# A nanobody against a Rhizobium DUF6894 domain-containing protein

Target, the DUF6894 domain-containing protein: MTTFYFATKDRETVLDDDEGQDLPDLISAVDEAKRILAEMALDGIPNKNGECLAVEIARSDRIPVVRLTLTTEITYLALKDDAT

Starting nanobody binder: QVQLQESGGGLVQPGGSLRLSCAASGFTFSRYYMSWVRQAPGEGREWVSDISPSGRRTFYADSVKGRFTIARDNVKNTLYLLMDSLKSDDTAVYYCARGRHYRRGGLENIDHWGQGTQVTVSS

Folding the sequences together gives this model.
């Protein structure tokens, strides 16, 4: 068991993790970060291209070792070449 | 400092209504799941309701579904519980609670608690 810290970012704020969570390994921490991103997305997907949701994983030294991002890209598809 | 201050409790007759409020400060309120949890006399704490950081998603214990409504105002940093059709079984101290990390409530996922407000449903 290792304590992992999950900092989250959306377009408005970065929120640090002061409490951490004990997980068996980094693979488990990445799975947890995926769950966190999913919850953030259900609560609101960025509505502009280039904006993202992010989670950074750190151990007790608080140095990030993994960054996960979730982005949305809107591409308009038309019957003619008028998507510009 | 994280602070959660409940208000709006009181004595109400069965079938009545109350609105609880919780003023939040010392943290970015709009980034947290918030919960209501209650404790009846002589009982353990019971989860009542969660609301997502944006307020878009709400969740209720089966015992309160259709009677209670959770809401939040992220401009005023205030959490609400509208309680309708109150029963004697709803008598409890009601706590405002902050969840951790985009985690839904559940007692193990709560990192800060208010002091509670008493709700008494009695004829």
């Amino acid at each position: 068991m290792t304590t992992f810290y999950f900092a989250t970012k959306d377009r408005e704020t970065v929120l640090d993790d002061d409490e951490g969570q004990d997980l068996p390994d980094l693979i488990s921490a990445v799975d947890e970060a995926k769950r966190i991103l999913a919850e953030m997305a259900l609560d609101g997907i960025p509505n502009k291209n280039g904006e993202c949701l992010a989670v950074e994983i750190a151990r007790s030294d608080r140095i990030p070792v993994v960054r996960l991002t979730l982005t949305t890209e809107i591409t308009y598809l038309a019957l003619k070449d008028d998507a510009t | 400092q994280v602070q959660l201050q409940e208000s709006g409790g009181g004595l109400v007759q069965p079938g009545g209504s109350l609105r609880l409020s919780c003023a939040a400060s010392g943290f970015t309120f709009s980034r947290y799941y918030m919960s209501w949890v209650r404790q009846a006399p002589g009982e353990g704490r019971e989860w009542v309701s969660d609301i997502s950081p944006s307020g878009r998603r709400t969740f209720y214990a089966d015992s309160v579904k259709g009677r209670f409504t959770i809401a939040r105002d992220n401009v005023k940093n205030t959490l609400y519980l509208l309680m309708d059709s109150l029963k004697s079984d709803d008598t409890a101290v009601y706590y405002c609670a902050r969840g951790r990390h985009y985690r839904r409530g559940g007692l193990e996922n709560i990192d800060h608690w208010g002091q509670g407000t008493q709700v008494t449903v009695s004829s």

All structures and binding outcomes here are computed predictions, and none comes from an experiment.

## CDR3 and its neighbouring loops

After Arg31Asn and Arg103Gln, the binder is predicted to bind more loosely than the starting design, which remains the parent sequence. In the parent, Arg31 hydrogen-bonds to target Thr8 and Thr13, while Arg103 hydrogen-bonds to target Gln21 and pairs with target Glu32. Losing that long polar reach may be the cost, but the mutant cannot be placed reliably.

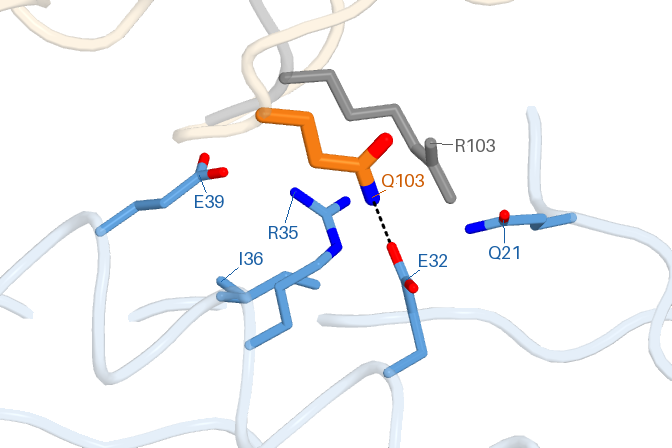
Arg103Gln near target Gln21, Glu32 and Arg35, with the old side chain gray, the new one orange and target residues blue. Here and below, any dashes link polar atoms that lie close in one sampled model; only those that persist from model to model count as bonds in the text.

Under Arg103Gly and Asp111Ser, predicted binding is essentially unaffected, and the parent stays. Gly103 gives up the bonds to target Gln21 and Glu32 but removes a positive charge beside target Arg35. Ser111 replaces a like-charge encounter with target Glu19 by a hydrogen bond. Lost attraction and relieved repulsion may roughly cancel.

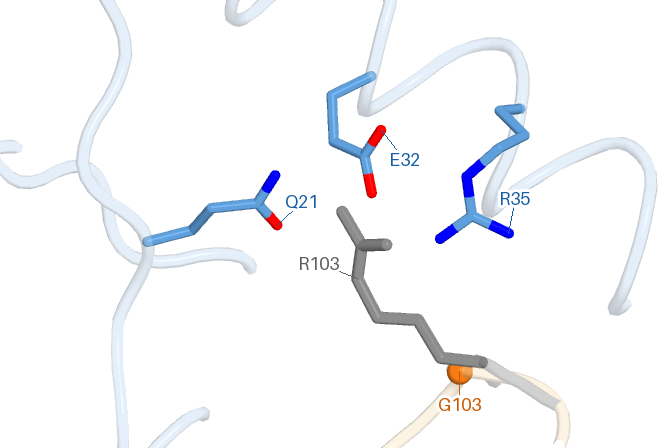
Arg103Gly beside target Gln21, Glu32 and Arg35.

Against the parent sequence, the mutant with Tyr32Asp, Arg56Phe and Arg100Glu loses heavily on computed binding. No dependable pose emerges. The parent's Tyr32 rests on target Leu15 and its Arg100 forms a salt bridge with target Glu19, so the new carboxylates plausibly suit this greasy and acidic patch poorly.

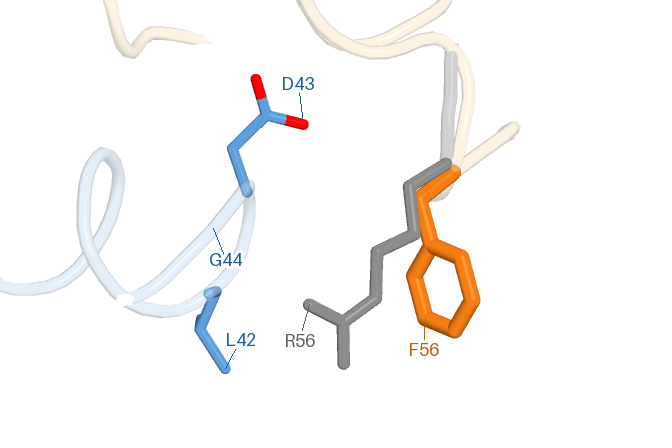
Arg56Phe, overlaid on the parent's pose, near target Leu42, Asp43 and Gly44.

Bearing Arg57Leu and Arg100Asn, the binder is predicted to bind less strongly. Leu57 still leans on target Leu42 but cannot keep arginine's salt bridge to target Glu39, which also loses its hydrogen bond from binder Tyr33. The short, neutral Asn100 lets go of target Glu19 and Gly20. Either site could account for the decline.

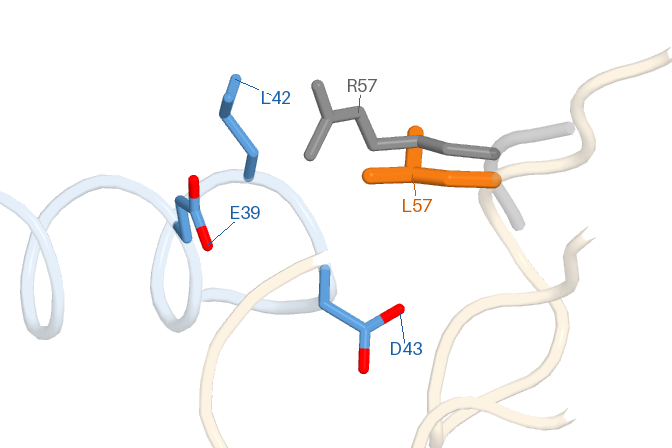
Arg57Leu beside target Glu39, Leu42 and Asp43.

Binding with Arg98Asn, Arg100Asn and Tyr102Gln is expected to worsen sharply. The mutant's placement is uncertain, but the parent shows what is at stake: Arg100 pairs with target Glu19, and Tyr102 lies against Glu39 and Met40 of the target helix. Glutamine offers no comparable flat surface for packing.

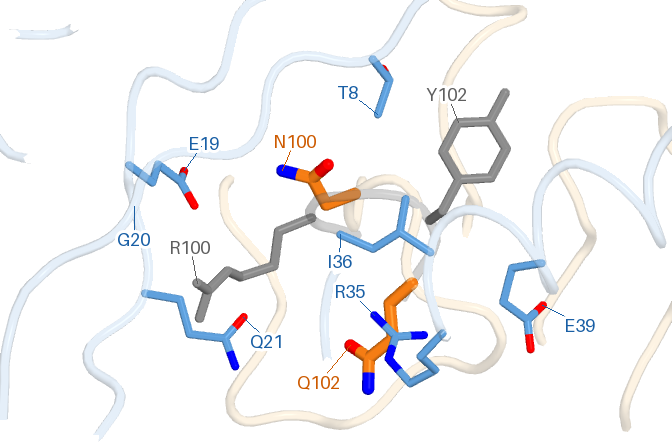
Tyr102Gln and Arg100Asn, overlaid on the parent's pose, near target Glu19, Arg35 and Glu39.

After Ser54Asn and Tyr102Lys, the binder is predicted to bind far more loosely. The parent's compact Ser54 hydrogen-bonds to both the side chain and backbone of target Asp43. Asparagine may fit that arrangement badly, and lysine puts a flexible, charged chain where an aromatic ring met the helix. Without a trustworthy pose, both remain conjectures.

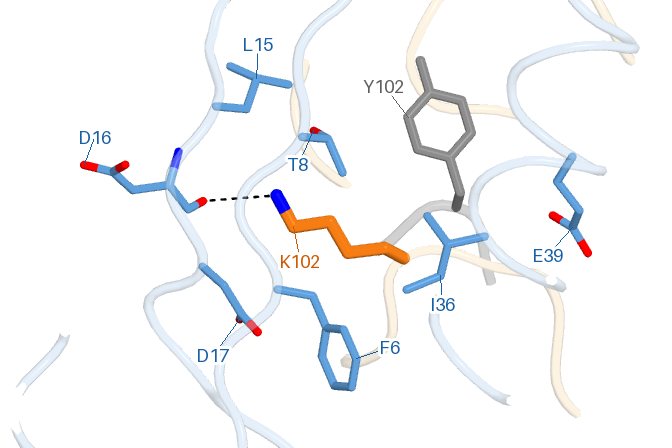
Tyr102Lys with target Phe6, Asp17, Ile36 and Glu39.

## CDR3 along the target helix

Under Arg103Gln, Arg104Pro and Asp111Ser, predicted binding is better, and this mutant becomes the parent sequence. Gln103 surrenders the bonds to target Gln21 and Glu32 but hydrogen-bonds to target Arg35, formerly a like-charged neighbour. Pro104 settles against target Glu39, where arginine made no lasting contact, and Ser111 removes an acid near target Glu19. Binder Arg100 also gains a salt bridge to target Asp17. Less repulsion and closer packing probably combine, though no mutation is isolated.

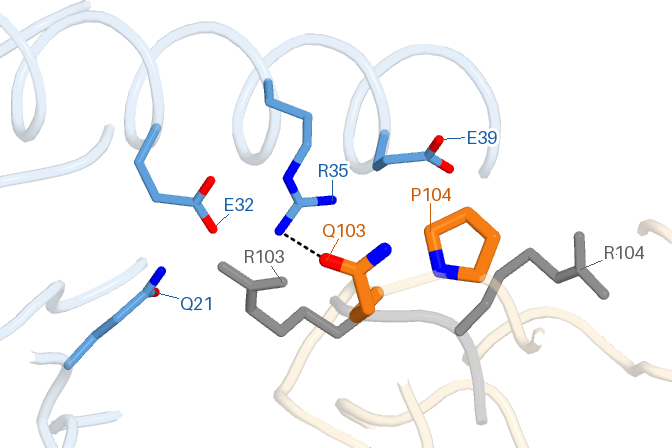
Arg103Gln and Arg104Pro near target Glu32, Arg35 and Glu39.

Against this new parent, Tyr32Asp with Tyr102Trp loses on modelled binding by a wide margin. Trp102 keeps tyrosine's contacts with the target helix and adds target Asp43, so its contacts do not explain the drop. Asp32 brings negative charge to a position that grazed target Glu19, perhaps unsettling nearby salt bridges: binder Arg98 loses Glu19, and binder Arg100 moves there from target Asp17.

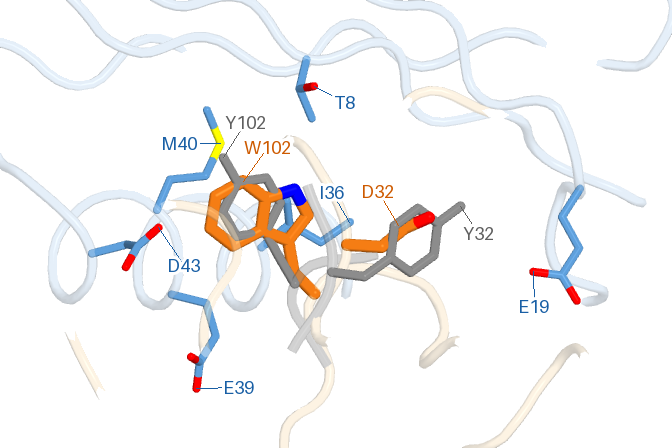
Tyr102Trp and Tyr32Asp with target Glu19, Ile36, Met40 and Asp43.

Bearing His101Ile and Ser111Thr, the binder is predicted to bind more strongly, and both mutations are carried forward. His101 lay against target Phe6 and Asp17, whereas Ile101 meets target Ile36 and makes a backbone hydrogen bond to target Arg35. Thr111, like serine, stays clear of the target. A hydrophobic fit at 101 is thus the likelier explanation, apparently outweighing polar bonds lost by binder Arg100 and Gln103.

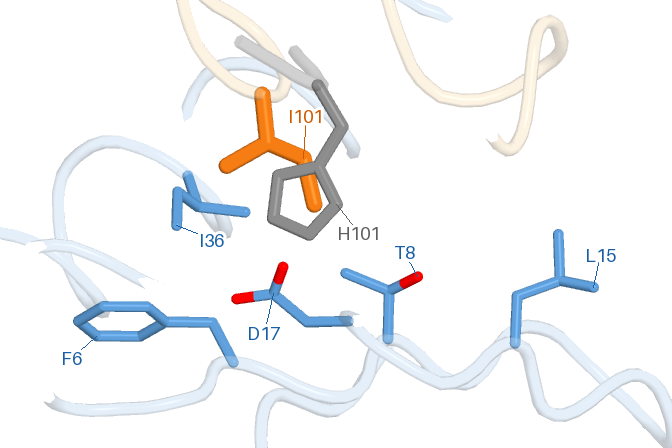
His101Ile among target Phe6, Asp17 and Ile36.

## CDR1 and the surface from target Leu15 to Gln21

Modelled binding with Thr28Trp, Ser52Lys and Arg100Gln worsens greatly. Trp28 stays on target Leu15 and bonds to the backbone of target Asp16, while Lys52 turns a hydrogen bond with target Asp43 into a salt bridge. However, binder Ser54 loses its backbone-mediated bonds with Asp43, binder Arg57 leaves target Leu42, and Gln100 lacks arginine's hydrogen bond to target Gln21. The longer lysine may be displacing its CDR2 neighbours.

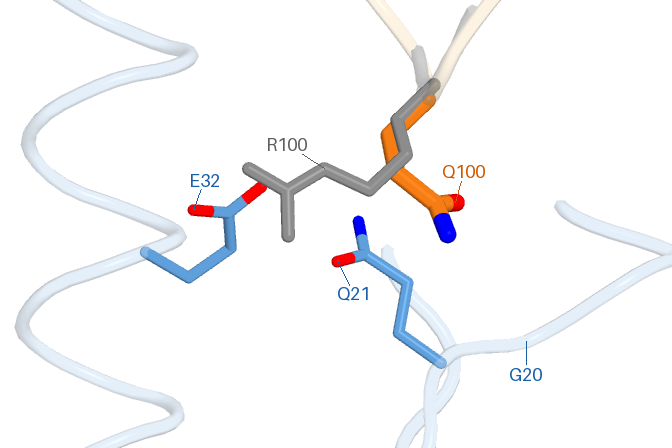
Arg100Gln near target Gly20, Gln21 and Glu32.

After Arg31Asn and Tyr32Lys, the binder is predicted to bind tighter, and the pair joins the parent sequence. Asn31 keeps target Leu15 but drops arginine's bonds to target Thr8 and Asp10. Lys32 only brushes target Glu19, to which tyrosine hydrogen-bonded, while binder Ile101 gains packing against target Asp17. These contacts hardly explain the gain, although lysine may suit the acidic surroundings. Arg31Asn also appears in the first mutant, which fares worse than its parent, so its own effect is unclear.

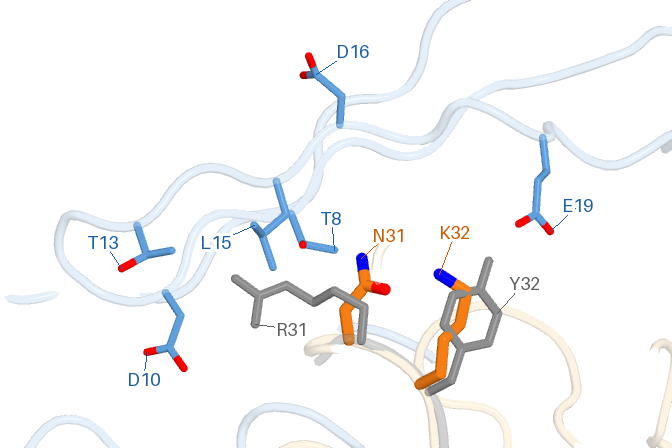
Arg31Asn and Tyr32Lys near target Thr8, Asp10, Leu15 and Glu19.

Under Thr28Pro and Arg100Asp, computed binding is much worse. The parent's Thr28 touches target Leu15 and its Arg100 lies on target Gln21, but the mutant finds no convincing pose. Proline may constrain CDR1 awkwardly, and aspartate may be repelled by the target's nearby acids.

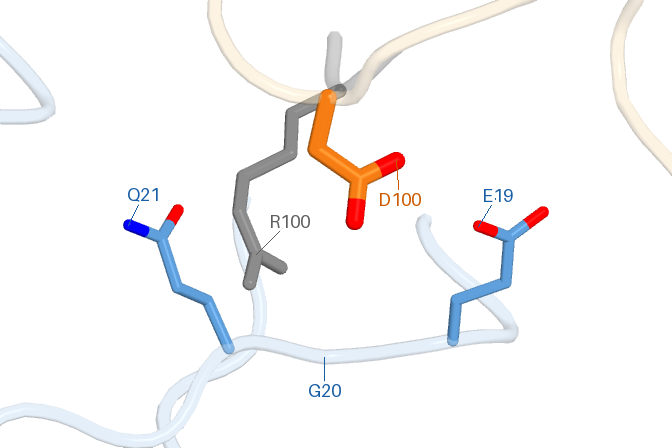
Arg100Asp, overlaid on the parent's pose, beside target Glu19, Gly20 and Gln21.

## CDR2 and CDR3 from target Arg35 to Asp43

Against the parent sequence, Arg57Tyr with Gln103Tyr loses badly on predicted binding. Tyr57 exchanges packing on target Leu42 for a hydrogen bond to its backbone and contact with target Asp43. Tyr103 lies against target Arg35 as glutamine did, and binder Arg100 gains a salt bridge to target Glu32. Nothing in these contacts accounts for so large a loss.

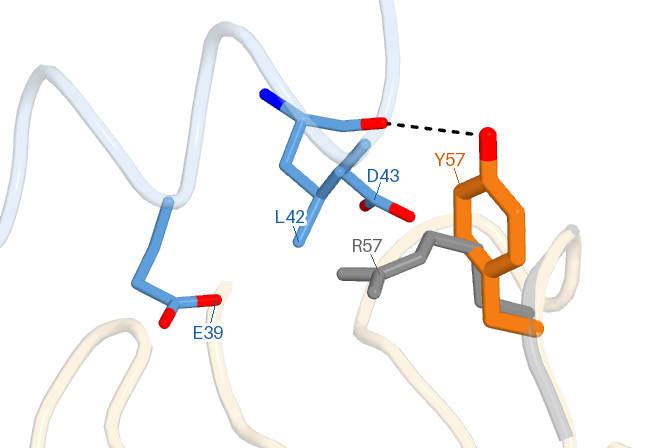
Arg57Tyr beside target Glu39, Leu42 and Asp43.

Bearing Ile101Val and Tyr102Leu, the binder is expected to bind far less strongly. Val101 merely skims the surface, without isoleucine's packing on target Asp17 and Ile36 or its backbone bond to target Arg35. Leu102 keeps most of tyrosine's contacts but no longer reaches target Asp43. Both replacements are hydrophobic, which suggests that size and shape matter too.

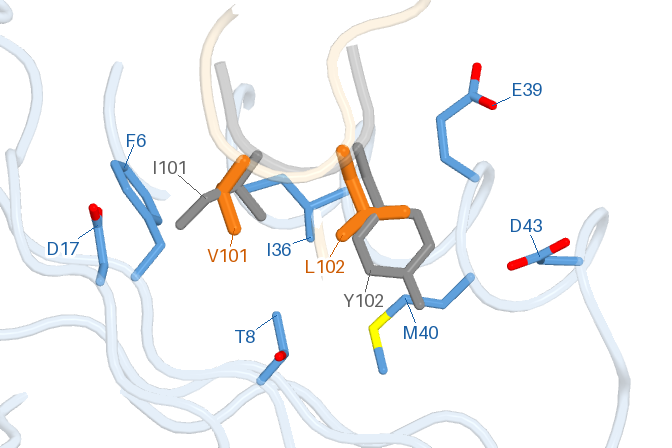
Tyr102Leu and Ile101Val with target Asp17, Ile36, Met40 and Asp43.

Binding with Asn31Arg, Gln103Arg and Pro104Arg, all returns to starting residues, is predicted to worsen steeply. Arg31 and Arg103 recover salt bridges with target Asp10 and Glu32, respectively. Yet Arg103 again sits by the positive target Arg35, Arg104 abandons proline's contact with target Glu39, and binder Ile101 loses target Asp17. The salt bridges seem to be poor compensation for repulsion and lost packing.

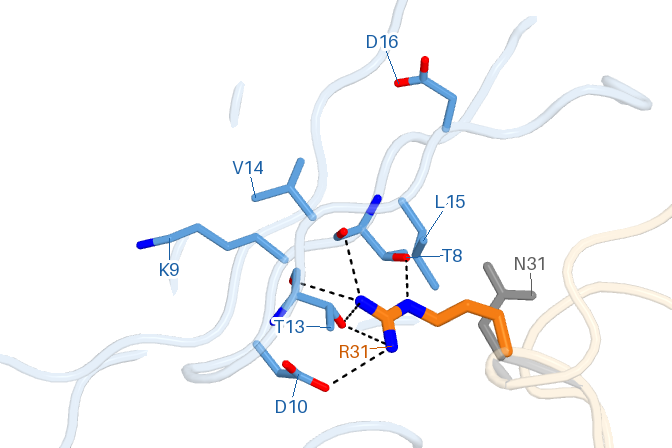
Asn31Arg near target Thr8, Asp10, Thr13 and Leu15.

After Ser52Lys and Arg56Leu, the binder is expected to bind more loosely. Lys52 pairs with target Glu39 and Asp43, while Leu56 rests against Asp43 instead of bonding to its backbone. As in the earlier Lys52 mutant, binder Ser54 loses a backbone bond to Asp43 and binder Arg57 leaves target Leu42, strengthening the suspicion that lysine is too bulky here.

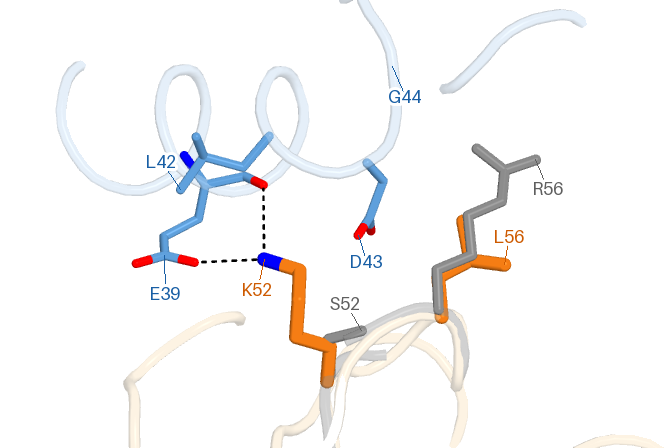
Ser52Lys and Arg56Leu beside target Glu39, Leu42 and Asp43.

Under Arg100Lys and Ile101Pro, predicted binding is worse. Lys100 leaves target Gln21 for a salt bridge with target Glu32, which brings it near the like charge of target Arg35. Pro101 preserves the backbone bond to Arg35 but not the packing on target Asp17 and Ile36, again suggesting that isoleucine's side chain contributes.

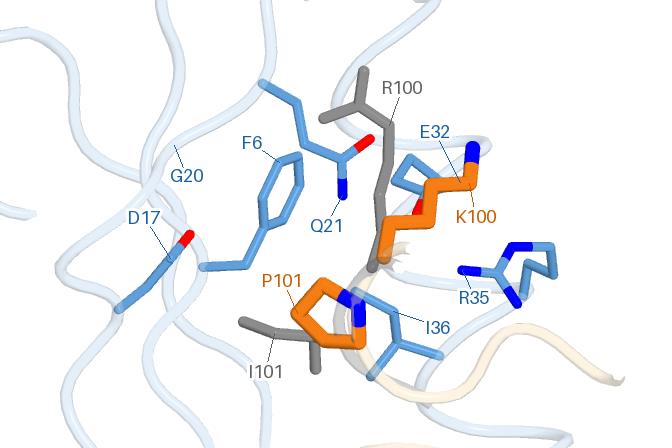
Ile101Pro and Arg100Lys with target Asp17, Glu32, Arg35 and Ile36.

Against the parent sequence, the combination of Thr58Ile, Tyr102Gly and Gln103Gly is predicted to lose a great deal of binding. Thr58 had no stable contact, but the glycines strip away side chains that covered the target helix from Arg35 to Asp43, and may loosen CDR3. That seems the likelier cause, though the mutant's pose is unresolved.

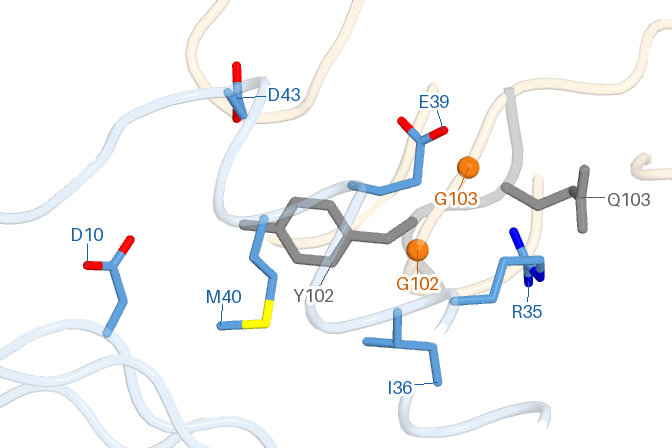
Tyr102Gly and Gln103Gly near target Arg35, Ile36, Glu39 and Met40.

## The whole interface

The best design carries Arg31Asn, Tyr32Lys, His101Ile, Arg103Gln, Arg104Pro and Asp111Thr. It is predicted to bind far better than the starting nanobody, with a confidently modelled interface.

Its sequence: QVQLQESGGGLVQPGGSLRLSCAASGFTFSNKYMSWVRQAPGEGREWVSDISPSGRRTFYADSVKGRFTIARDNVKNTLYLLMDSLKSDDTAVYYCARGRIYQPGGLENITHWGQGTQVTVSS

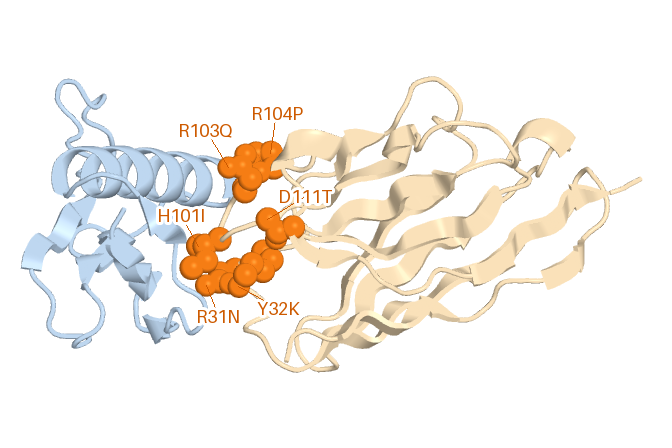
The final complex, with the target pale blue, the binder pale orange and side chains that differ from the start as orange spheres.

The predictions favor a CDR3 that fits closely against the target helix: a full-sized aliphatic Ile101 on target Ile36, an aromatic Tyr102 spanning target Ile36 to Asp43, a neutral Gln103 beside target Arg35, and a compact Pro104 on target Glu39. They also favor keeping binder Arg100, since every mutant that replaces it fares worse.

In CDR2, they favor small hydrogen-bonding serines at 52 and 54 around target Asp43, with Arg57 against target Leu42. In CDR1, Thr28 and Asn31 cover target Leu15, and Tyr33 hydrogen-bonds to target Glu39. Near target Glu19, the preferred binder has positive Lys32 and Arg98 and a neutral residue at 111.

The predictions disfavor acids at binder positions 32 and 100, lysine at 52, smaller side chains in place of Ile101, and every tested replacement of Tyr102. Because mutations always come in groups, these single-position preferences are inferences. Taken together, they suggest that a new salt bridge is seldom worth disturbing close packing or backbone hydrogen bonds on this target.